# Designing a nanobody against a stress responsive A/B barrel domain

The target is a stress responsive A/B barrel domain from Eubacteriales. Its site combines a helical surface with neighbouring beta strands, and the binder is a 125-residue nanobody.

Target sequence: MIRHISIFFIKEEMKSKLPELLETLKTCTENVNVTSYMTGTDCMPRPAEKVPGLPEFGDMVQVIDFVDRKEAEQYPTHPAHQKLMQEIGYAVDKVVAIDVEG

Starting nanobody: QVQLVESGGGVVQTGDSLMLSCTVSGHTLSSYVVGWFRQTPRKQREFVAAIFWSNGATIYGNSVKGRFTVSRDNAKNMVYLRMNSLKPEDTAVYFCAVTAGYTAYPMFPNQYYYWGQGTQVTVSS

Structure prediction before any mutation:
């Protein structure tokens, strides 16, 4: 089992679309062989004003448990993932991710 | 020690085709991704295409899908971008880049470690 965790940082001008972006994220595993899937958005109060030196806070998270490494390695080119990137990529500033073997 | 060298840029007419090349040397990871990005002076870098080195799988940006093709030659450590049906809006500096390894998100620039210096493509109307 490979646990894939990705944190999306949304462009400032697109943060009002977070509910729509989250709904799109929820559908990205259709026909993907996963054992578990979780999504969510940042739920804590954050500074409204950006100043230099503030820590970065992610906007939404995706956690995917793939059945094995082969499924995890195939995910980047899977049609569901490609569709997700086509639909939300315009709104994303950057992504950070980790893959953990369990 | 990783070096990326783009070539093949130039001035062409609307409707023409052009092929860019990228030589990747000094990188030994079998799981890396080679990506193509483009940039105009007024915009952030736009994802164009990427190819997974290990299996040859490809991903394309929406604005170029159906017109551009990325391919590889593993023996020569080269990646190619064939650009067909060029339009004035394809005018940009094109960069190749490589990741340090596996990523599910090769469309985002922060996934890439090493960048070439870029090659100019200009499409006249």
């Amino acid at each position: 089992m490979i646990r894939h965790i990705s944190i999306f940082f949304i462009k400032e001008e697109m943060k009002s679309k977070l509910p729509e972006l989250l709904e799109t994220l929820k559908t990205c595993t259709e026909n993907v062989n996963v054992t578990s899937y979780m999504t969510g958005t940042d739920c804590m109060p954050r500074p409204a004003e950006k100043v230099p030196g503030l820590p970065e806070f992610g906007d939404m998270v995706q956690v995917i448990d793939f059945v094995d490494r082969k499924e995890a390695e195939q995910y980047p080119t899977h049609p569901a993932h490609q569709k997700l990137m086509q639909e939300i990529g315009y709104a994303v500033d950057k992504v950070v991710a980790i893959d953990v073997e369990g | 020690q990783v070096q990326l060298v783009e070539s093949g840029g130039g001035v062409v007419q609307t409707g023409d085709s052009l092929m860019l090349s990228c030589t990747v040397s000094g990188h030994t990871l079998s799981s890396y991704v080679v990506g193509w990005f483009r940039q105009t002076p007024r915009k952030q870098r736009e994802f164009v295409a990427a190819i997974f080195w290990s299996n040859g799988a490809t991903i394309y940006g929406n604005s170029v899908k159906g017109r551009f093709t990325v391919s590889r030659d593993n023996a020569k450590n080269m990646v190619y971008l064939r650009m067909n049906s060029l339009k004035p809006e394809d005018t940009a500096v094109y960069f190749c880049a490589v990741t340090a390894g596996y990523t599910a998100y090769p469309m985002f620039p922060n996934q890439y470690y090493y960048w070439g210096q870029g090659t100019q493509v200009t499409v006249s109307s």

All structures and outcomes here are computed rather than measured, so real binding may differ. Numbering is sequential along each chain, without an antibody scheme. Every round mutates the baseline, the best nanobody so far.

## Round 1

What follows from changing tyrosine 102 to lysine and tyrosine 105 to arginine in the CDR3 loop?

Prediction: Predicted affinity decreases sharply. In the baseline, Tyr102 hydrogen-bonds to the backbone of target Ala72 and rests on Pro76. Binder Tyr105 hydrogen-bonds to the target's His4, Ser6 and Gln62 while nestling against Phe8, His81, Met85 and Val95. The variant has no reliable pose, perhaps because positive charges suit these partly nonpolar surroundings poorly. The starting design stays.

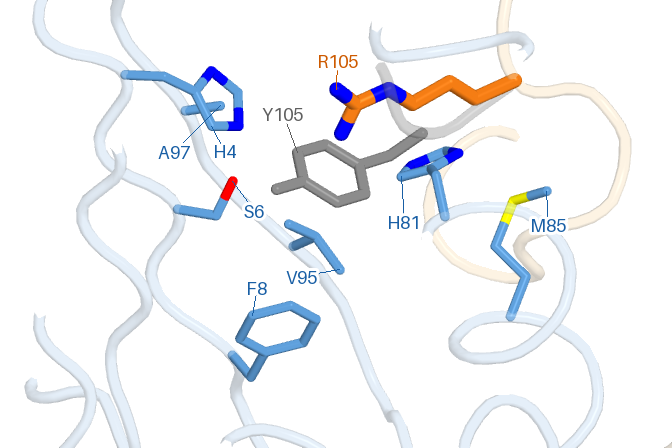
Tyrosine 105 to arginine, with the old side chain gray, the new one orange and target residues including His4, Ser6 and Phe8 blue. Here and below, any dashes link polar atoms that lie close in one sampled model; only those that persist from model to model count as bonds in the text.

## Round 2

How does CDR3 respond to alanine 104 to serine, tyrosine 105 to phenylalanine and methionine 107 to proline?

Prediction: A large decrease in predicted affinity leaves the baseline unchanged. Binder Ala104 ordinarily touches target Pro76, and binder Met107 lies against target Met85, but the variant cannot be placed confidently. Phenylalanine lacks tyrosine's hydrogen-bonding hydroxyl, and proline restricts the backbone; either could contribute.

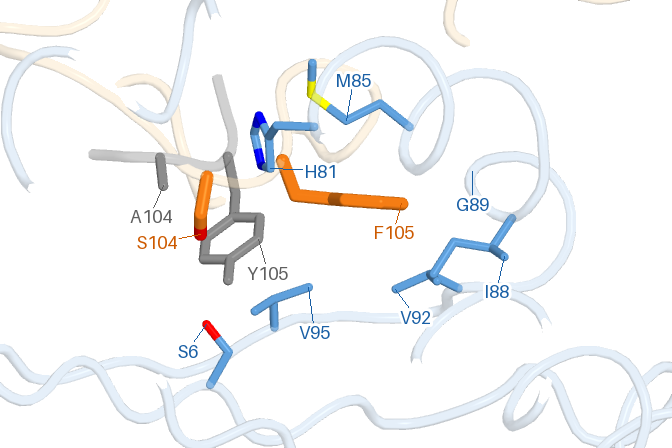
Tyrosine 105 to phenylalanine and alanine 104 to serine, near target Ser6, His81 and Met85.

## Round 3

What if tyrosine 105 to phenylalanine comes with phenylalanine 108 to alanine?

Prediction: Predicted affinity again decreases greatly, and neither mutation is kept. Binder Phe108, also in CDR3, normally covers the target's Met85, Gly89, Val92 and Val95. Alanine is probably too small for that hydrophobic patch, although the missing hydroxyl may matter too. No dependable pose emerges.

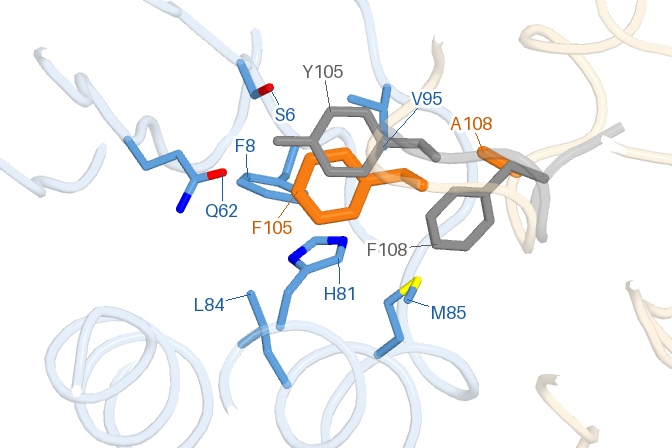
Tyrosine 105 to phenylalanine and phenylalanine 108 to alanine, with target Ser6, Gln62, Met85 and Val95.

## Round 4

What comes of phenylalanine 108 to proline and asparagine 110 to glutamine in CDR3?

Prediction: The pair strongly decreases predicted affinity and is discarded. Baseline Asn110 lies against target Lys94 and hydrogen-bonds to the Val95 backbone. Longer glutamine might misalign that bond, while proline removes the aromatic ring nearby. With the pose uncertain, both explanations are tentative.

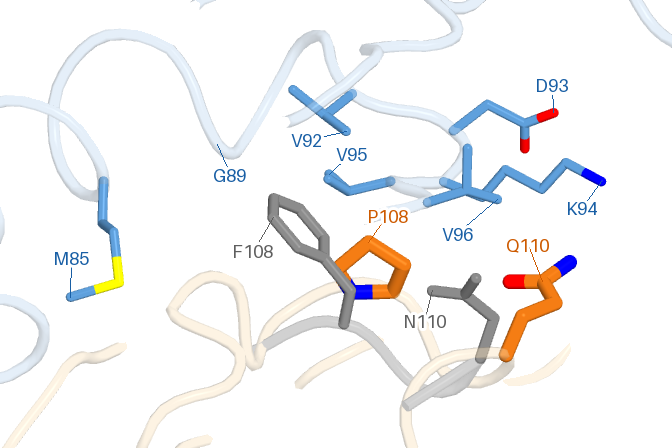
Phenylalanine 108 to proline and asparagine 110 to glutamine, beside target Val92, Lys94 and Val95.

## Round 5

How do alanine 57 to histidine and isoleucine 59 to tyrosine in CDR2 fare alongside tyrosine 102 to valine?

Prediction: Predicted affinity increases, and all three mutations enter the baseline. Binder Ile59 only grazes target Pro76 and Gln82, whereas tyrosine hydrogen-bonds to the Pro76 backbone and leans on Gln82. Binder His57 retains alanine's contact with target Thr77. Binder Val102 still meets target Pro76 but gives up the bond to Ala72.

Elsewhere, binder Ala104 gains packing against target His81, and binder Tyr105 loses its bond to target Gln62. The new tyrosine's reach and hydroxyl plausibly help, though no mutation is tested alone.

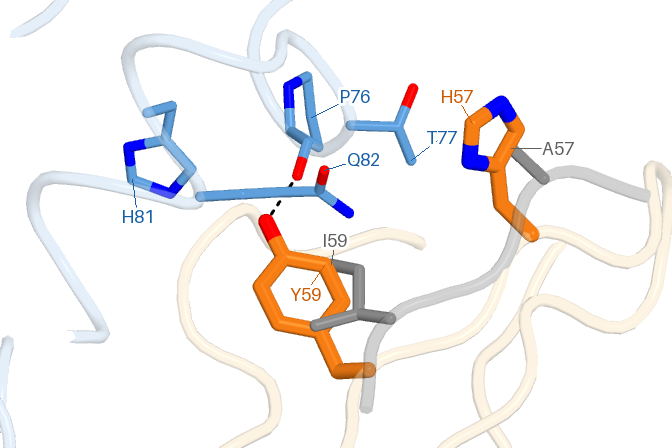
Isoleucine 59 to tyrosine and alanine 57 to histidine, with target Pro76, Thr77 and Gln82.

## Round 6

What happens with valine 102 to tryptophan, asparagine 110 to aspartate and glutamine 111 to isoleucine in CDR3?

Prediction: Predicted affinity decreases steeply, so the baseline holds. Binder Asn110 and Gln111 both hydrogen-bond to the backbone of target Val95 beforehand. Neither replacement side chain can donate such a bond, and tryptophan adds considerable bulk, which may explain the lack of a convincing pose.

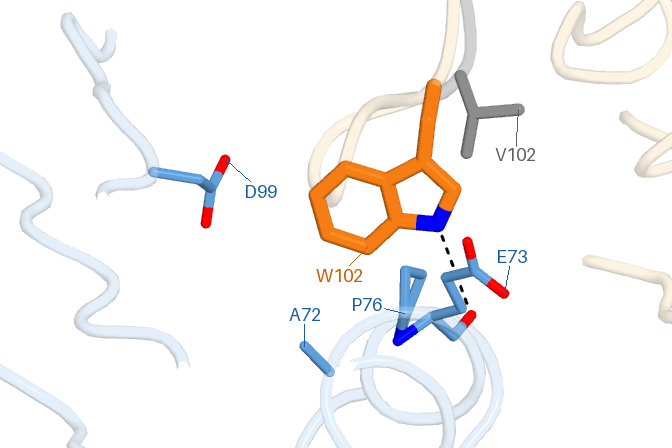
Valine 102 to tryptophan, near target Ala72, Glu73 and Pro76.

## Round 7

What is the effect of tyrosine 59 to glutamine, threonine 103 to valine and tyrosine 105 to threonine?

Prediction: There is a large decrease in predicted affinity, and the set is dropped. Thr103 in CDR3 hardly reaches target Pro76, so losing the two well-connected tyrosines seems the likelier cause. Threonine is probably too short to reproduce the bonds to target His4 and Ser6. The variant's placement is unresolved.

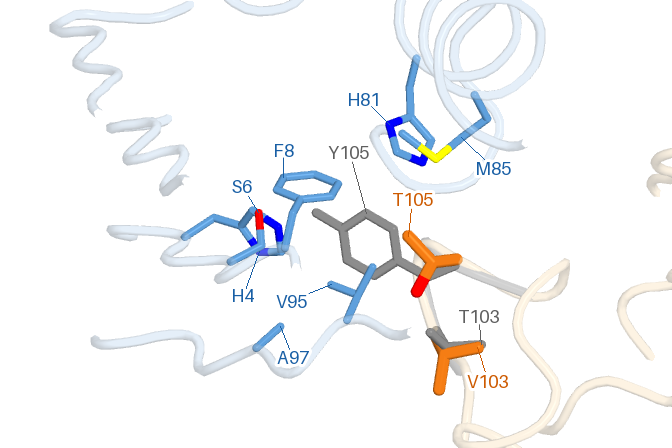
Tyrosine 105 to threonine and threonine 103 to valine, overlaid on the baseline's pose near target His4, Ser6 and Phe8.

## Round 8

Where do histidine 57 to glycine and methionine 107 to proline lead?

Prediction: They decrease predicted affinity substantially and are not retained. Binder Gly57 only brushes target Thr77, where histidine rests against it, and proline loses methionine's contact with target Met85. Binder Phe108 also leaves target Gly89, suggesting that proline may disturb the neighbouring part of CDR3.

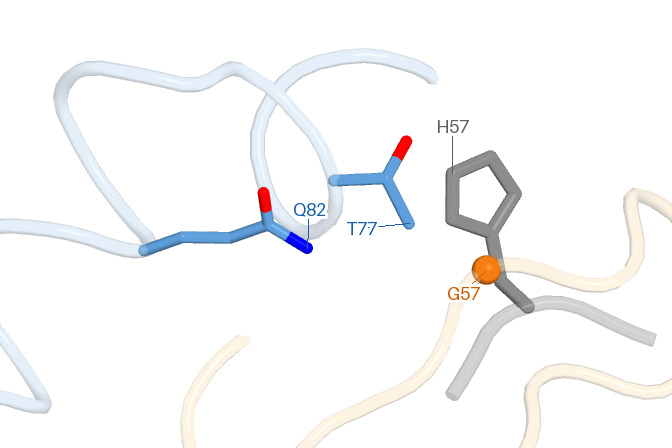
Histidine 57 to glycine, beside target Thr77 and Gln82.

## Round 9

What do alanine 104 to leucine and methionine 107 to isoleucine do?

Prediction: Together they increase predicted affinity and give a new baseline. Binder Leu104 keeps the contact with target Pro76 and its own backbone's bond to His81, while trading packing on His81 for His4 and Tyr75. Binder Ile107 still meets target Met85.

Binder Tyr105 regains its bond to target Gln62, although binder Phe52 loses touch with target Thr77. Leucine plausibly fills space between helix and strand, but isoleucine may share the credit.

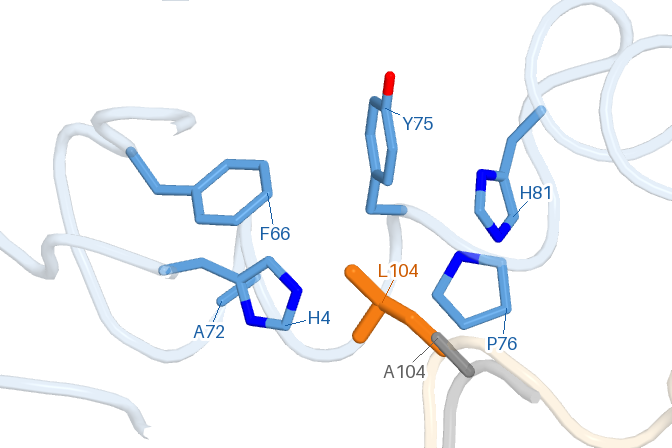
Alanine 104 to leucine, among target His4, Tyr75, Pro76 and His81.

## Round 10

How does the design fare with asparagine 55 to threonine, histidine 57 to glycine and leucine 104 to alanine?

Prediction: Predicted affinity decreases, and the baseline stands. In CDR2, Thr55 loses asparagine's faint contact with target Thr77. Glycine gives up histidine's packing on Thr77 and the bond it makes to target Gln82 in this baseline. Binder Ala104 touches target Tyr75, Pro76 and His81 but misses His4. Renewed contact between binder Phe52 and target Thr77 apparently cannot compensate.

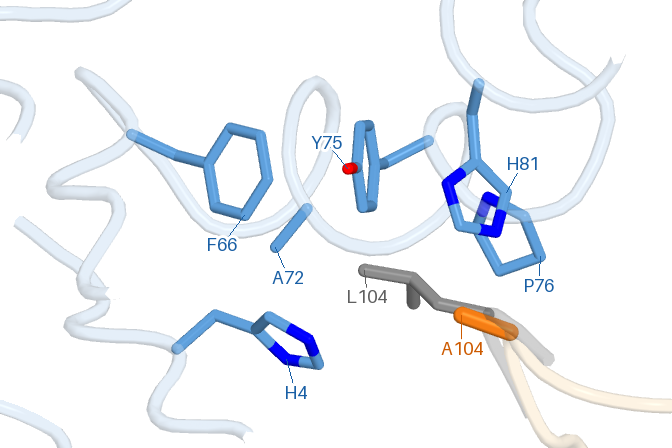
Leucine 104 to alanine, among target His4, Tyr75, Pro76 and His81.

## Round 11

What results from leucine 104 to serine and glutamine 111 to glutamate?

Prediction: Predicted affinity decreases sharply, and both are set aside. Binder Ser104 preserves the backbone bond to target His81 but falls short of His4. Binder Glu111 loses the bond to target Val95, possibly because glutamate lacks the amide donor. Binder Tyr59 also stops packing against target Pro76.

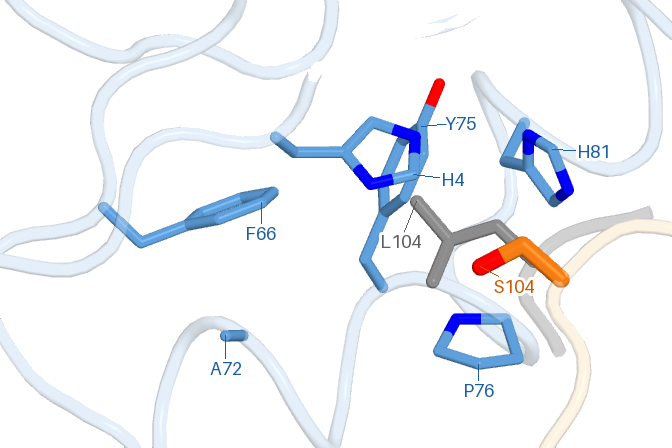
Leucine 104 to serine, with target His4, Tyr75, Pro76 and His81.

## Round 12

What about asparagine 55 to aspartate, isoleucine 107 to leucine and phenylalanine 108 to serine?

Prediction: The decrease in predicted affinity is large, so nothing carries forward. Binder Asn55 is peripheral, and leucine resembles the isoleucine lying on target Met85. Suspicion therefore falls on small, polar serine replacing the ring over target Gly89, Val92 and Val95, though there is no trustworthy pose to check.

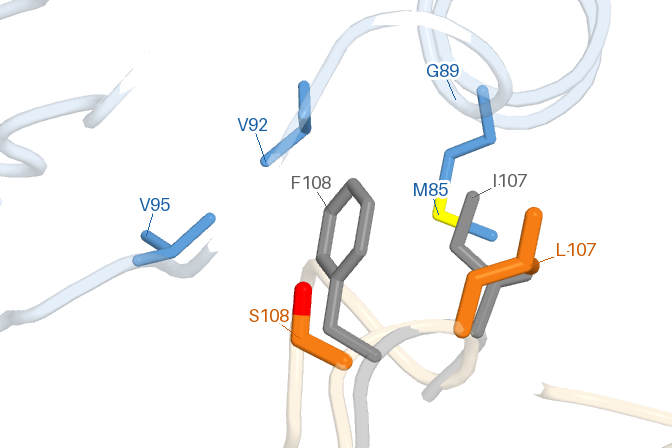
Phenylalanine 108 to serine and isoleucine 107 to leucine, near target Met85, Gly89, Val92 and Val95.

## Round 13

How do asparagine 55 to valine, leucine 104 to phenylalanine and phenylalanine 108 to leucine perform?

Prediction: Predicted affinity decreases greatly, and the baseline remains. Binder Phe104 adds contact with target Phe66, but binder Tyr105 loses both its bond and its packing with target His4, which suggests crowding. Binder Leu108 exchanges target Gly89 for Lys94. Binder Val55 makes no lasting contact, and binder Tyr59 loses packing against target Pro76.

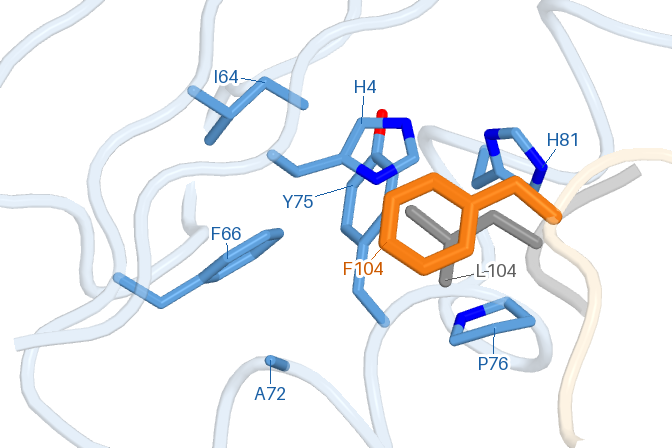
Leucine 104 to phenylalanine, among target His4, Phe66, Tyr75 and Pro76.

## Round 14

What follows from leucine 104 to proline, tyrosine 105 to asparagine and phenylalanine 108 to leucine?

Prediction: A steep decrease in predicted affinity rules out this combination. No reliable pose is found. Proline cannot donate a backbone hydrogen bond, which may break the link to target His81, and asparagine is unlikely to span from target Ser6 to Met85 as tyrosine does.

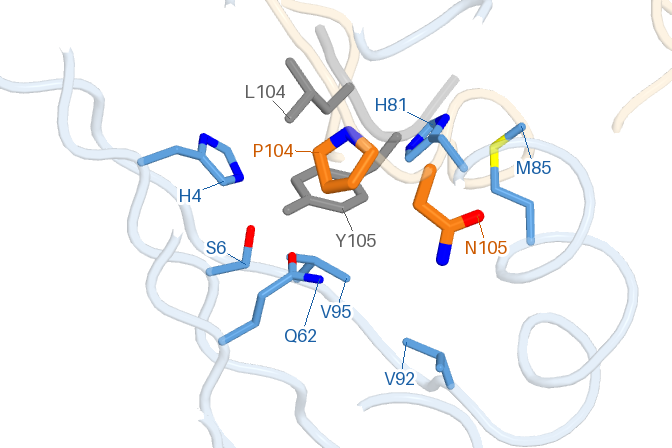
Tyrosine 105 to asparagine and leucine 104 to proline, with target His4, Ser6, Gln62 and His81.

## Round 15

How does CDR2 respond to phenylalanine 52 to leucine and tyrosine 59 to leucine?

Prediction: Predicted affinity decreases strongly, so both aromatics stay. Each rests on target Pro76 in the baseline, and the tyrosine also bonds to its backbone and touches target Gln82 and Met85. Leucine offers neither a flat ring nor a hydroxyl, a possible reason the variant cannot be placed with confidence.

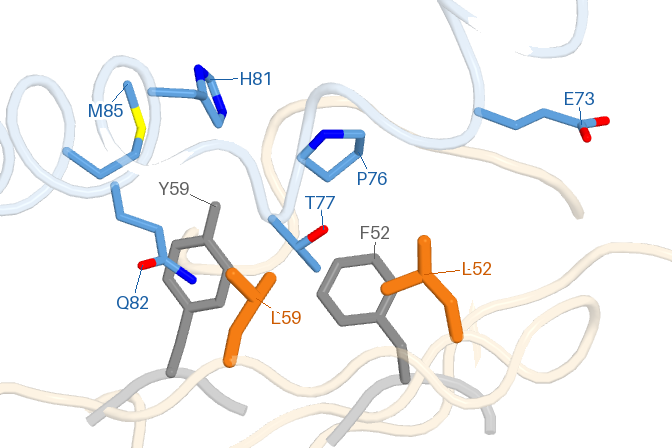
Tyrosine 59 to leucine and phenylalanine 52 to leucine, near target Pro76, Gln82 and Met85.

## Round 16

What is expected from tyrosine 59 to arginine, leucine 104 to tyrosine and tyrosine 105 to phenylalanine?

Prediction: These mutations greatly decrease predicted affinity and are left behind. They remove the hydroxyls that likely bond to the target's Pro76 backbone and to His4, Ser6 and Gln62. A ring at binder position 104 may also crowd the site, but the pose is too uncertain to tell.

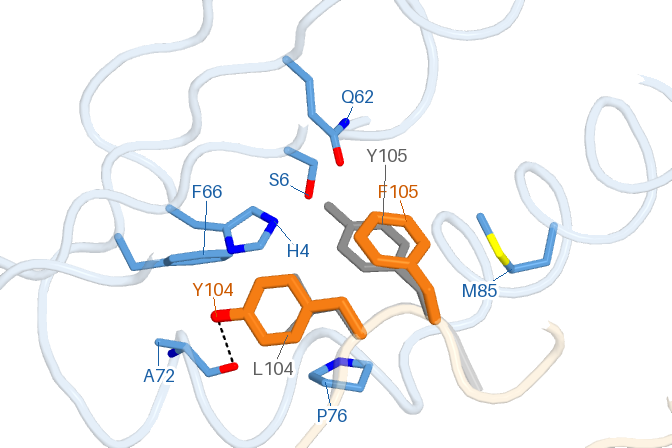
Tyrosine 105 to phenylalanine and leucine 104 to tyrosine, with target His4, Ser6, Gln62 and Phe66.

## Round 17

What happens with histidine 57 to threonine, valine 102 to glutamate and asparagine 110 to aspartate?

Prediction: Predicted affinity decreases by a wide margin, and the baseline is kept. The mutations put the bonds to target Gln82 and Val95 at risk. Binder Val102 now just skims target Glu73, so glutamate there might be repelled, though no credible pose confirms this.

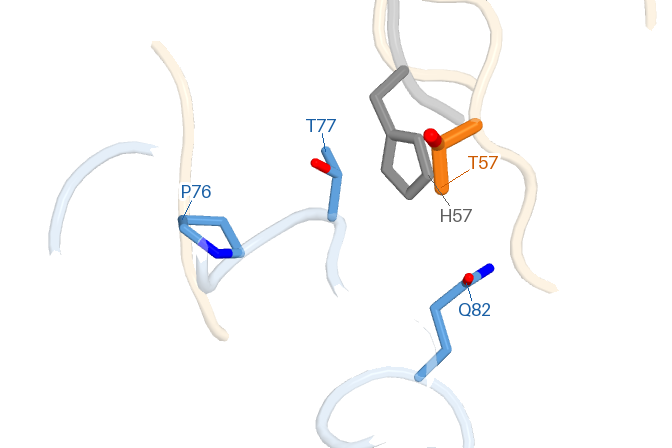
Histidine 57 to threonine, beside target Pro76, Thr77 and Gln82.

## The final design and what this target wants

The best design comes from round 9, with predicted affinity far above the start. It carries alanine 57 to histidine, isoleucine 59 to tyrosine, tyrosine 102 to valine, alanine 104 to leucine and methionine 107 to isoleucine, and its interface is modelled with confidence.

Final nanobody: QVQLVESGGGVVQTGDSLMLSCTVSGHTLSSYVVGWFRQTPRKQREFVAAIFWSNGHTYYGNSVKGRFTVSRDNAKNMVYLRMNSLKPEDTAVYFCAVTAGVTLYPIFPNQYYYWGQGTQVTVSS

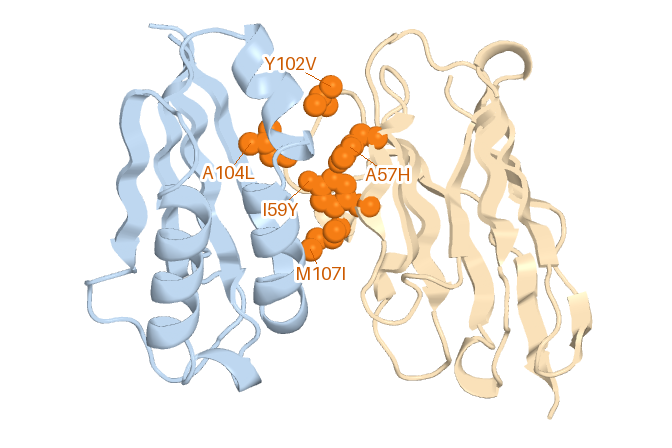
The final complex, with the target pale blue, the binder pale orange and side chains that differ from the start as orange spheres.

In CDR3, the predictions favor Tyr105, whose ring and hydroxyl suit the mixed surface around target His4, Ser6, Phe8 and Gln62. Around it they favor medium-sized hydrophobic side chains at binder positions 104 and 107, Phe108 over the target's valines, and amides at 110 and 111 to bond with the backbone of target Val95. In CDR2, they favor aromatic Phe52 and Tyr59 against target Pro76, with binder His57 reaching target Thr77 and Gln82.

The predictions disfavor prolines in the contacting stretch of CDR3, replacing Tyr105, shrinking Phe108, glycine at 57, aromatic rings or serine at 104, and acids in place of the amides. Because every round combines mutations, each preference for a single position remains an inference.